Substitutions in an antibody Fv against human RSPRY1

The surface covered by this antibody Fv lay on human RING finger and SPRY domain-containing protein 1 (RSPRY1) and was made of two stretches of the chain. One was a short strand carrying arginine, lysine and proline, together with its flanking loop residues. The other was a loop with adjacent prolines and a lysine, leading into a helix.

Target sequence: LFLKEGRQLTYEKVNLSSIRAMLNSNDVSEYLKISPHGLEARCDASSFESVRCTFCVDAGVWYYEVTVVTSGVMQIGWATRDSKFLNHEGYGIGDDEYSCAYDGCRQLIWYNARSKPHIHPCWKEGDTVGFLLDLNEKQMIFFLNGNQLPPEKQVFSSTVSGFFAAASFMSYQQCEFNFGAKPF

Starting Fv: VH: QVQLQESGPGLVKPSQTLSLTCSFSGFSLSTEGVYVGWIRQPSGKGLEWLAHIDWGDYTYYNPSLKSRLTISKDTSKNQVSLKITSVTAADTAVYFCARSPNYGYWFDSWGQGTLVTVSS VL: DIQMTQSTSSLSASVGDRVTITCRASQSIYSYLNWYQQKPGKAVKLLIYFASRLESGVPSRFSGSGSGTDYTLTISSLQQEDFATYFCQQSYDDPYTFGQGTKLEIK

Predicted complex (target, then binder):
Amino acid sequence: LFLKEGRQLTYEKVNLSSIRAMLNSNDVSEYLKISPHGLEARCDASSFESVRCTFCVDAGVWYYEVTVVTSGVMQIGWATRDSKFLNHEGYGIGDDEYSCAYDGCRQLIWYNARSKPHIHPCWKEGDTVGFLLDLNEKQMIFFLNGNQLPPEKQVFSSTVSGFFAAASFMSYQQCEFNFGAKPF
Amino acid sequence: QVQLQESGPGLVKPSQTLSLTCSFSGFSLSTEGVYVGWIRQPSGKGLEWLAHIDWGDYTYYNPSLKSRLTISKDTSKNQVSLKITSVTAADTAVYFCARSPNYGYWFDSWGQGTLVTVSS
Amino acid sequence: DIQMTQSTSSLSASVGDRVTITCRASQSIYSYLNWYQQKPGKAVKLLIYFASRLESGVPSRFSGSGSGTDYTLTISSLQQEDFATYFCQQSYDDPYTFGQGTKLEIK
């Protein structure tokens, strides 16, 4: 899944190979439930549970979507391999310098355990959240039902490796990922 | 109640370093979401954003000037400082400091400005 | 850099007039647009933030509107104290940039 010698690896290229784009059951915190097809996750614990997807991207422009199944607290975005799942301490994706996340329940963007408000309304069940990673311009853009926010750039000052789609879930929260198998 | 006041040298010779200080009251730069920044205005011209620093010590610079700018803060003195190296006549302007209470998205309180002239 | 353009550099008007000042961005800025008032010898004053939200203490005769690339500041009935220079400013992307200003003068 790595690009060698700077060659770009796209999501569609990964989907045409023997490797499927899905949530990684081997890169997940202890109490997160992942569906058999690998595209849904739900937390059944009181801790803040995390997962990364199966592929790492280090060049090009990438996009995925999430459908909100429950409208509670989730932090969804992008993380490098250096991001740690500190679920016993309440830290998730966006709570270190190696990750950045969108929170549609509390209307926050998270980076390095710092939050800032965004202008999107609180997400509701059935909403579509978009996640764009632009490794050419070094920016991340979040969308709610097609409406975009200002680009996020701070995470690129600390990162030296590629990014995974990643998410963290409060108790009983659930969402469904679309890495391109369904039309956007 | 929120007040900011700029101080600076008034006159600086070309190639020297310009140092500016913003002294403020009525708020703390330790408060989450608070930014203090610098904007300048050459005579008869528009405003140019230079830099800001936030409550967590992160710094933000105008990319066209970044190599010459340094912003810093002293929270215990309620002060923010800006240094501009290697000044030229193009740096002659009124310099303002300003506060944003909301993550840098708007500046709700400004100082009166201080004129700095770069001249031999 | 996002260029902000105020096409009118100077505007003459009388007390009681309805005044409209326009601002155009070189790309969509998604309502991350503020309006400021500058008077000689006075600190710059925030009037409108996030395109249309009125800052506390600013008279209700000031209003803002617009979306995408085109934004407008309106003064519904001009008062003597409103003669000043008005700047728009985008806070969508680095560097933050300002329009050139529109000076509002007594006719």

All structures and binding effects described here were computed rather than measured, so however reasonable they look, they remain predictions. HC and LC mark the antibody's heavy and light chains, and residues with neither label belong to the target. Numbering runs sequentially along each chain.

In the starting model, CDR-H2 gathered around Arg114, with HC Asp54 forming a salt bridge and HC Trp55 and HC Tyr58 lying against it. CDR-H3 met Lys116 and Pro117, while the light chain covered Ile119 and the loop from Gln148 to Lys153. Each mutant was built on, and compared with, the current lead, which at first was this starting Fv.

The first mutant was HC Asn102His, in CDR-H3, where the asparagine had no consistent contact with the target. Predicted affinity was essentially unchanged, and the substitution was not kept. The histidine did rest against Pro117, HC Tyr105 gained packing and a backbone hydrogen bond at the same proline, and LC Tyr30 reached Asn147. These extra contacts brought no clear benefit, and the model did not show why.

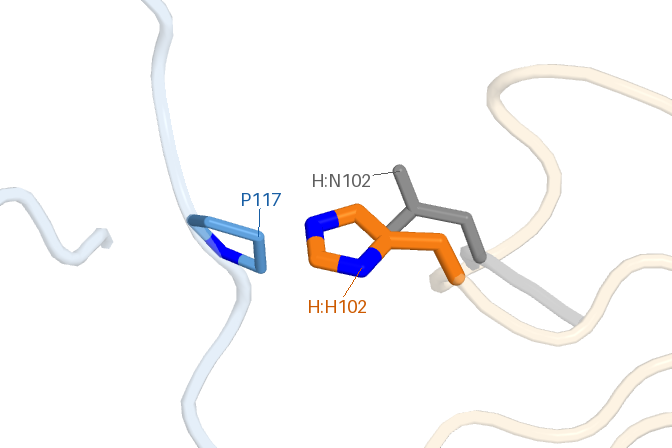
HC Asn102His beside Pro117, with the old side chain in gray, the new one in orange and the target in blue. Here and below, any dashes link polar atoms that lie close in one sampled model; the text follows the consensus of the predictions, so the two can differ.

LC Tyr92Leu and LC Asp93Asn were made together in CDR-L3. The tyrosine had hydrogen-bonded to Gln148 and the Leu149 backbone while lying along Leu149, Pro150 and Pro151. The aspartate had touched Pro151 and formed a salt bridge with Lys153. The pair was predicted to destabilize the complex severely and was dropped. No reliable binding arrangement emerged, so there were no new contacts to interpret. Loss of the aromatic ring, the negative charge or both could have been responsible.

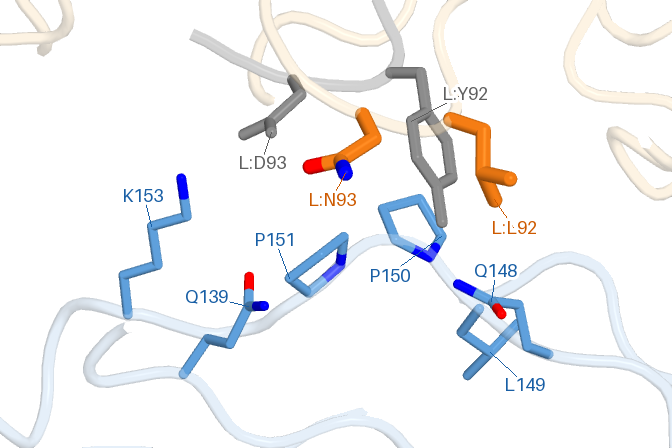
LC Tyr92Leu and LC Asp93Asn, shown with target residues Gln148 to Pro151 and Lys153.

Another mutant combined LC Tyr30Trp, in CDR-L1, with LC Asp93Asn. LC Tyr30 had leaned on Gln148 and hydrogen-bonded to it, while LC Asp93 had paired with Lys153. Predicted affinity decreased sharply, leaving the current lead unchanged. The Fv could not be placed on the target with any certainty. Tryptophan is bulkier than tyrosine and lacks its hydroxyl, but its effect could not be separated from that of removing the charge.

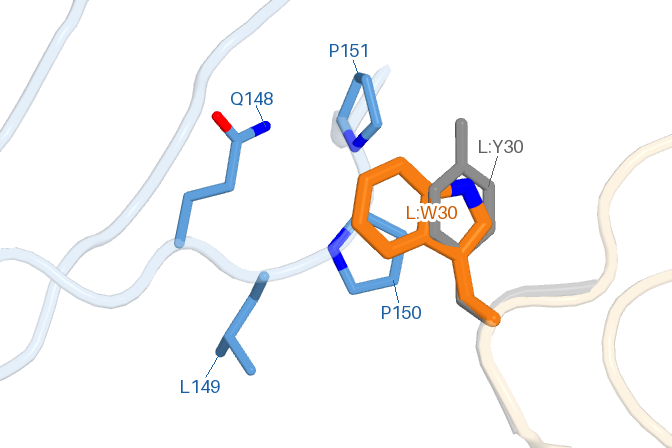
LC Tyr30Trp near target residues Gln148 to Pro151, with the earlier Fv superimposed on the new pose.

LC Tyr92Glu with LC Asp93Asn replaced the ring lying along Leu149 to Pro151 and, in effect, moved the acid that had faced Lys153 back by one position. This combination was expected to reduce affinity greatly and was set aside. Again the binding geometry was uncertain. A neighbouring carboxylate evidently did not rescue the design, and it may have suited the nonpolar proline surface poorly. LC Asp93Asn was the common suspect in these double mutants, although it was not tested alone.

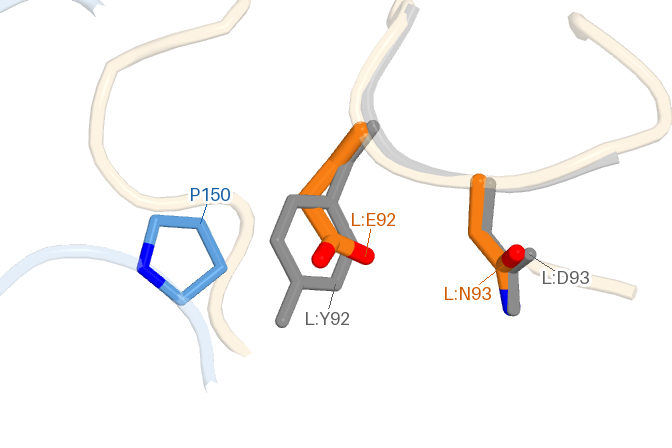
LC Tyr92Glu and LC Asp93Asn near target Pro150, with the earlier Fv overlaid on the new pose.

HC Asn102Tyr returned to the CDR-H3 asparagine that had lacked a steady partner. Predicted affinity increased, and this mutant became the current lead. The tyrosine settled against Pro117, a familiar pairing, since aromatic faces interact well with proline rings. Histidine had reached the same residue without benefit, so the larger, less polar ring of tyrosine probably made the better fit.

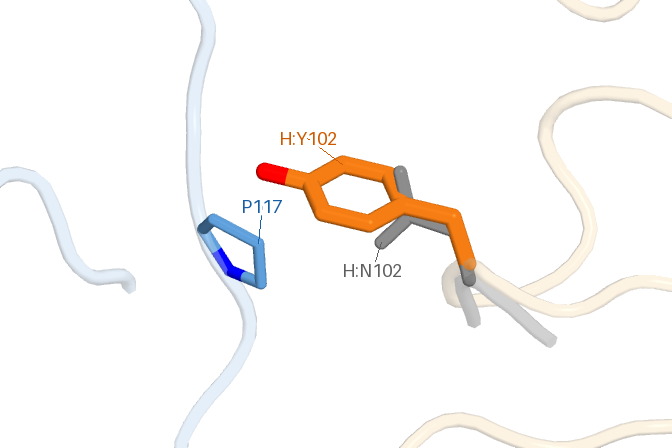
HC Asn102Tyr shown with target Pro117.

In CDR-H2, HC Gly56Pro replaced a glycine that had only grazed Arg114. The substitution was predicted to destabilize the complex and was not carried forward. The proline pressed against Arg114, but its neighbours rearranged. HC Trp55 exchanged its packing on that arginine for a backbone hydrogen bond, and HC Tyr58 let go of Asn112 and Arg114 to hydrogen-bond with Gln154, which HC Tyr60 now also touched. The rigid proline may have reshaped the loop at a cost that the new contacts did not repay.

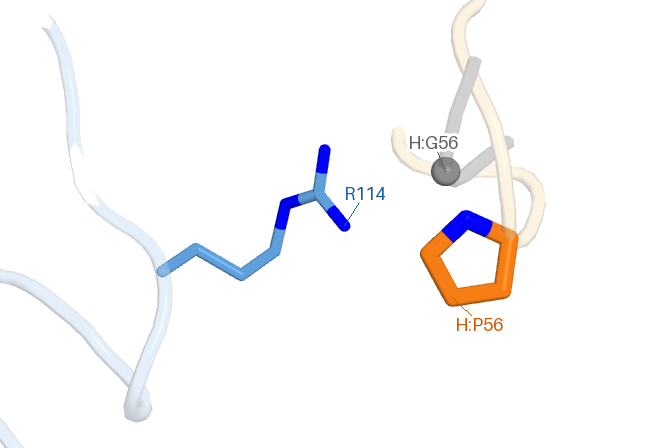
HC Gly56Pro shown with target Arg114.

LC Asp93Trp, made alone, put a large aromatic group where the aspartate had touched Pro151 and paired with Lys153. A steep decrease in predicted affinity followed, so the aspartate stayed. The mutant had no dependable bound structure. This showed that the position mattered in its own right and, like the asparagine mutants, fitted a need for the salt bridge, though tryptophan's bulk could also have contributed.

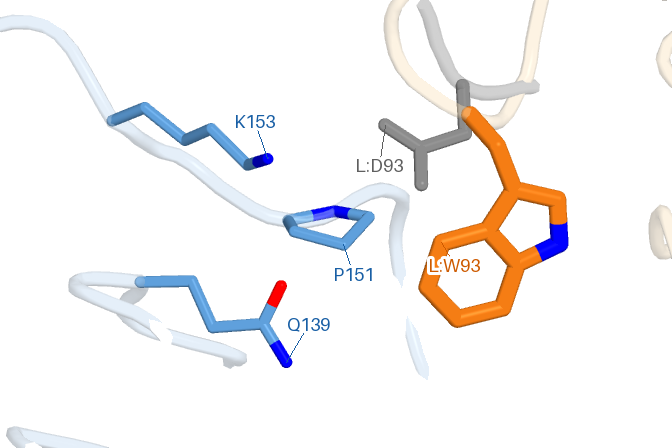
LC Asp93Trp with target Gln139, Pro151 and Lys153.

HC Gly56Asp changed the glycine at the edge of Arg114 to an acid. It was expected to enhance affinity and joined HC Asn102Tyr in the current lead. The aspartate lay against Arg114 and formed a salt bridge with it, while HC Tyr58 lost its contact with Gln154. Since proline had also touched the arginine, the gain likely came from complementary charge, added without disturbing the other residues around Arg114.

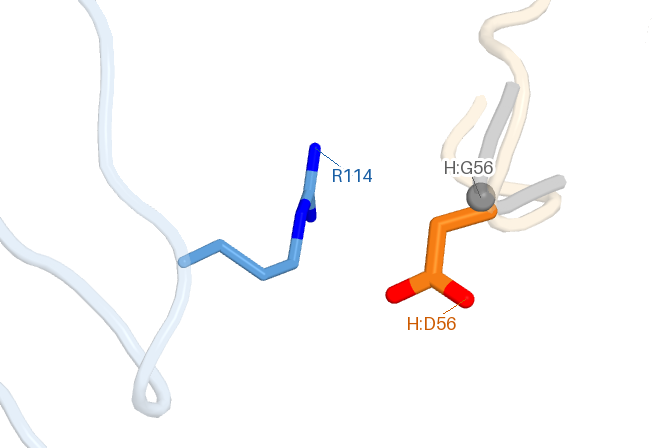
HC Gly56Asp beside target Arg114.

HC Tyr105Ile altered a CDR-H3 residue that had made only glancing contact with Lys116, Pro117 and Pro150. The complex was predicted to be strongly destabilized, and the tyrosine was retained. No trustworthy placement of the Fv was found. Such light contacts did not explain so large an effect. Perhaps the ring supported the shape of CDR-H3 or its fit against the light chain, which a branched isoleucine could not do.

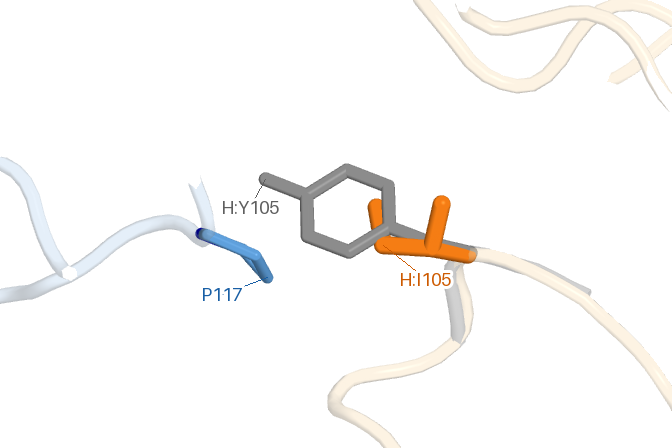
HC Tyr105Ile near target Pro117, with the earlier Fv superimposed on the new pose.

Nearby, HC Tyr103Glu replaced a ring that had rested on Lys116 and Pro117. Predicted affinity fell by a large margin, and the mutant was discarded. The glutamate still touched both residues but formed no salt bridge with the lysine. Hydrogen bonds appeared from HC Tyr60 to Arg114 and from HC Tyr102 to the His118 backbone, while those from HC Tyr58 to Asn112 and from LC Tyr92 to the Leu149 backbone disappeared. The site seemed to prefer a broad ring against the proline and the lysine's hydrocarbon stem, where an unpaired charge would be costly to bury.

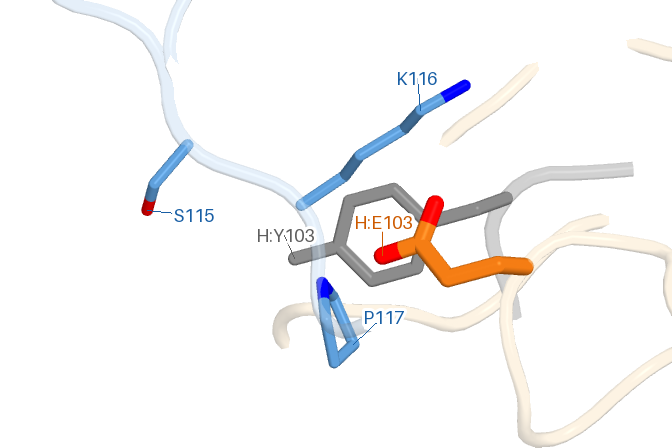
HC Tyr103Glu with target Ser115, Lys116 and Pro117.

In CDR-L2, LC Phe50Trp enlarged an aromatic residue that had sat against Ile119. This substitution was predicted to stabilize the complex and was taken into the current lead. The tryptophan covered His118 as well as Ile119. In addition, LC Tyr32 hydrogen-bonded to the Ile119 backbone, and HC Tyr105 gained packing and a backbone hydrogen bond at Pro117. The wider indole probably filled the space better and helped nearby residues seat against the target.

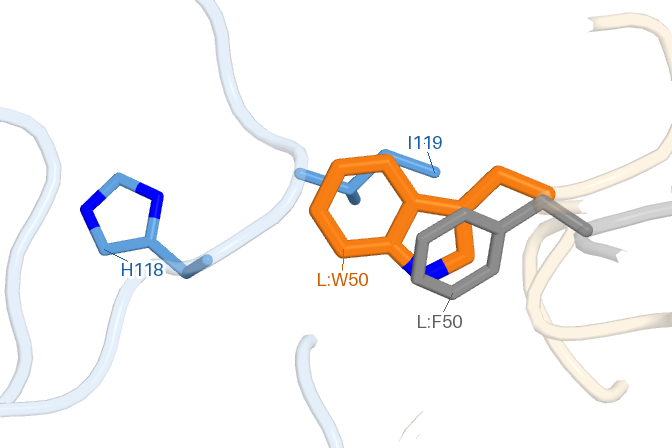
LC Phe50Trp with target His118 and Ile119.

HC Tyr103Val put a small hydrophobic side chain in place of the ring on Lys116 and Pro117. It was expected to reduce affinity and was not adopted. Valine held only Pro117, and the Fv shifted on the target. HC Glu32 reached Pro117, HC Trp55 moved from Arg114 to Lys116 and Pro117, and HC Asp54 and HC Asp56 lost their salt bridges to Arg114. Taken with the glutamate result, this suggested that the size and flat shape of tyrosine helped keep the heavy chain in register.

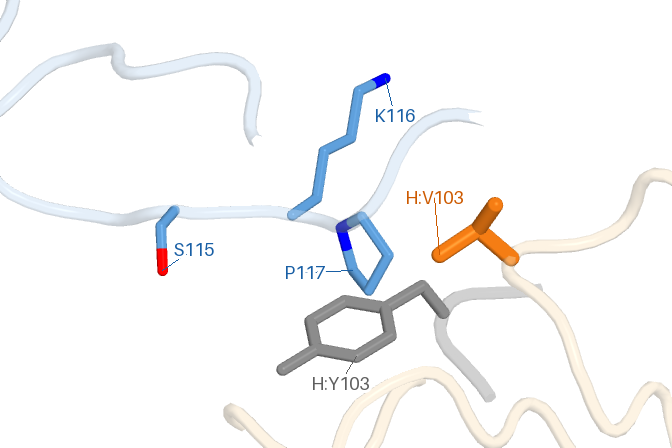
HC Tyr103Val beside target Ser115, Lys116 and Pro117.

HC Trp55Ser exchanged the indole that had lain against Arg114 for a small polar group. Predicted affinity decreased, so the current lead kept its tryptophan. Serine found no lasting contact with the target, and the hydrogen bond from HC Tyr58 to Asn112 was lost as well. An aromatic face can interact favorably with arginine's flat, charged end, and serine presumably offered no replacement for that.

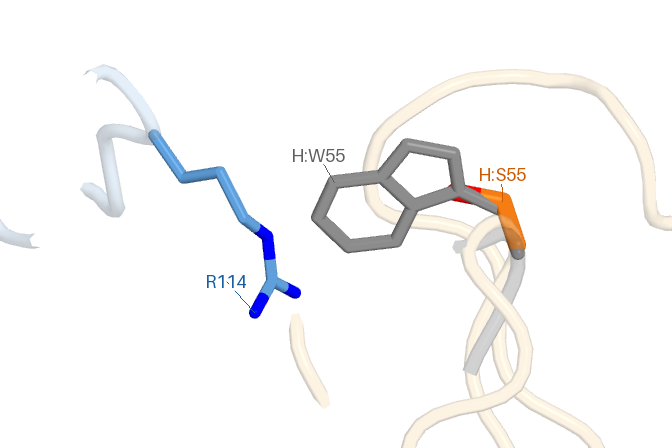
HC Trp55Ser shown with target Arg114.

LC Tyr92Phe removed the hydroxyl from the tyrosine that, in the starting model, had hydrogen-bonded to Gln148 and the Leu149 backbone and lain along Leu149 to Pro151. The change was expected to enhance affinity, making this mutant the current lead. Phenylalanine nestled against Gln148, Leu149 and Pro150 without those hydrogen bonds, and LC Tyr30 gained contact with Asn147. The ring therefore seemed to be the useful part, and the hydrogen bonds may not have repaid the cost of taking the hydroxyl out of water.

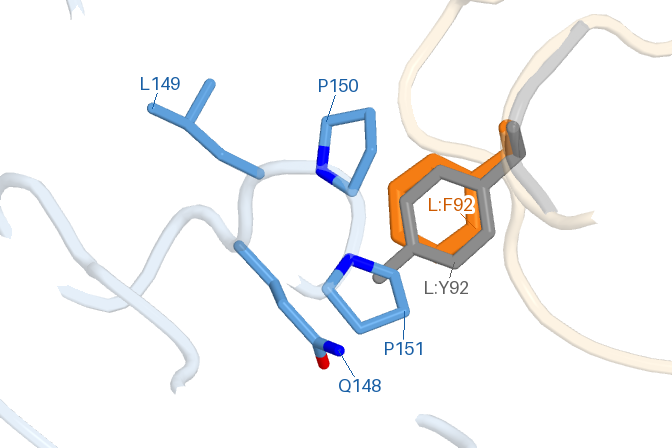
LC Tyr92Phe with target Gln148, Leu149, Pro150 and Pro151.

The best design overall carried HC Gly56Asp, HC Asn102Tyr, LC Phe50Trp and LC Tyr92Phe, and its predicted affinity was far higher than that of the starting Fv. Its interface was modelled with confidence. In that model LC Asp94 joined LC Asp93 in pairing with Lys153, HC Tyr58 again touched Gln154, and LC Trp50 kept its contact with Ile119 but not with His118.

Final Fv: VH: QVQLQESGPGLVKPSQTLSLTCSFSGFSLSTEGVYVGWIRQPSGKGLEWLAHIDWDDYTYYNPSLKSRLTISKDTSKNQVSLKITSVTAADTAVYFCARSPYYGYWFDSWGQGTLVTVSS VL: DIQMTQSTSSLSASVGDRVTITCRASQSIYSYLNWYQQKPGKAVKLLIYWASRLESGVPSRFSGSGSGTDYTLTISSLQQEDFATYFCQQSFDDPYTFGQGTKLEIK

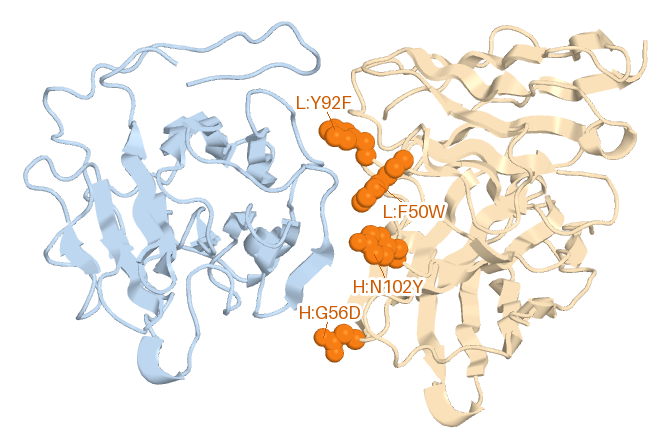
The whole final complex, with the target in pale blue, the Fv in pale orange and the side chains that differ from the start as orange spheres.

For this surface of RSPRY1, the predictions favored acids facing Arg114 and Lys153, with aromatic rings over the residues between them. Arg114 was best served by aspartates at HC 54 and HC 56, alongside HC Trp55 and HC Tyr58, and Lys153 by keeping LC Asp93. The patch around Lys116 and Pro117 favored tyrosines at HC 102, HC 103 and HC 105. Ile119 favored tryptophan at LC 50, and the loop from Gln148 to Pro150 favored phenylalanine at LC 92.

The predictions argued against proline at HC 56, against any tested mutant lacking the acid at LC 93, and against non-aromatic replacements at HC 55, HC 103 or HC 105. They also gave no support to adding an acid simply because a lysine was near, or to treating a lightly contacting residue as dispensable.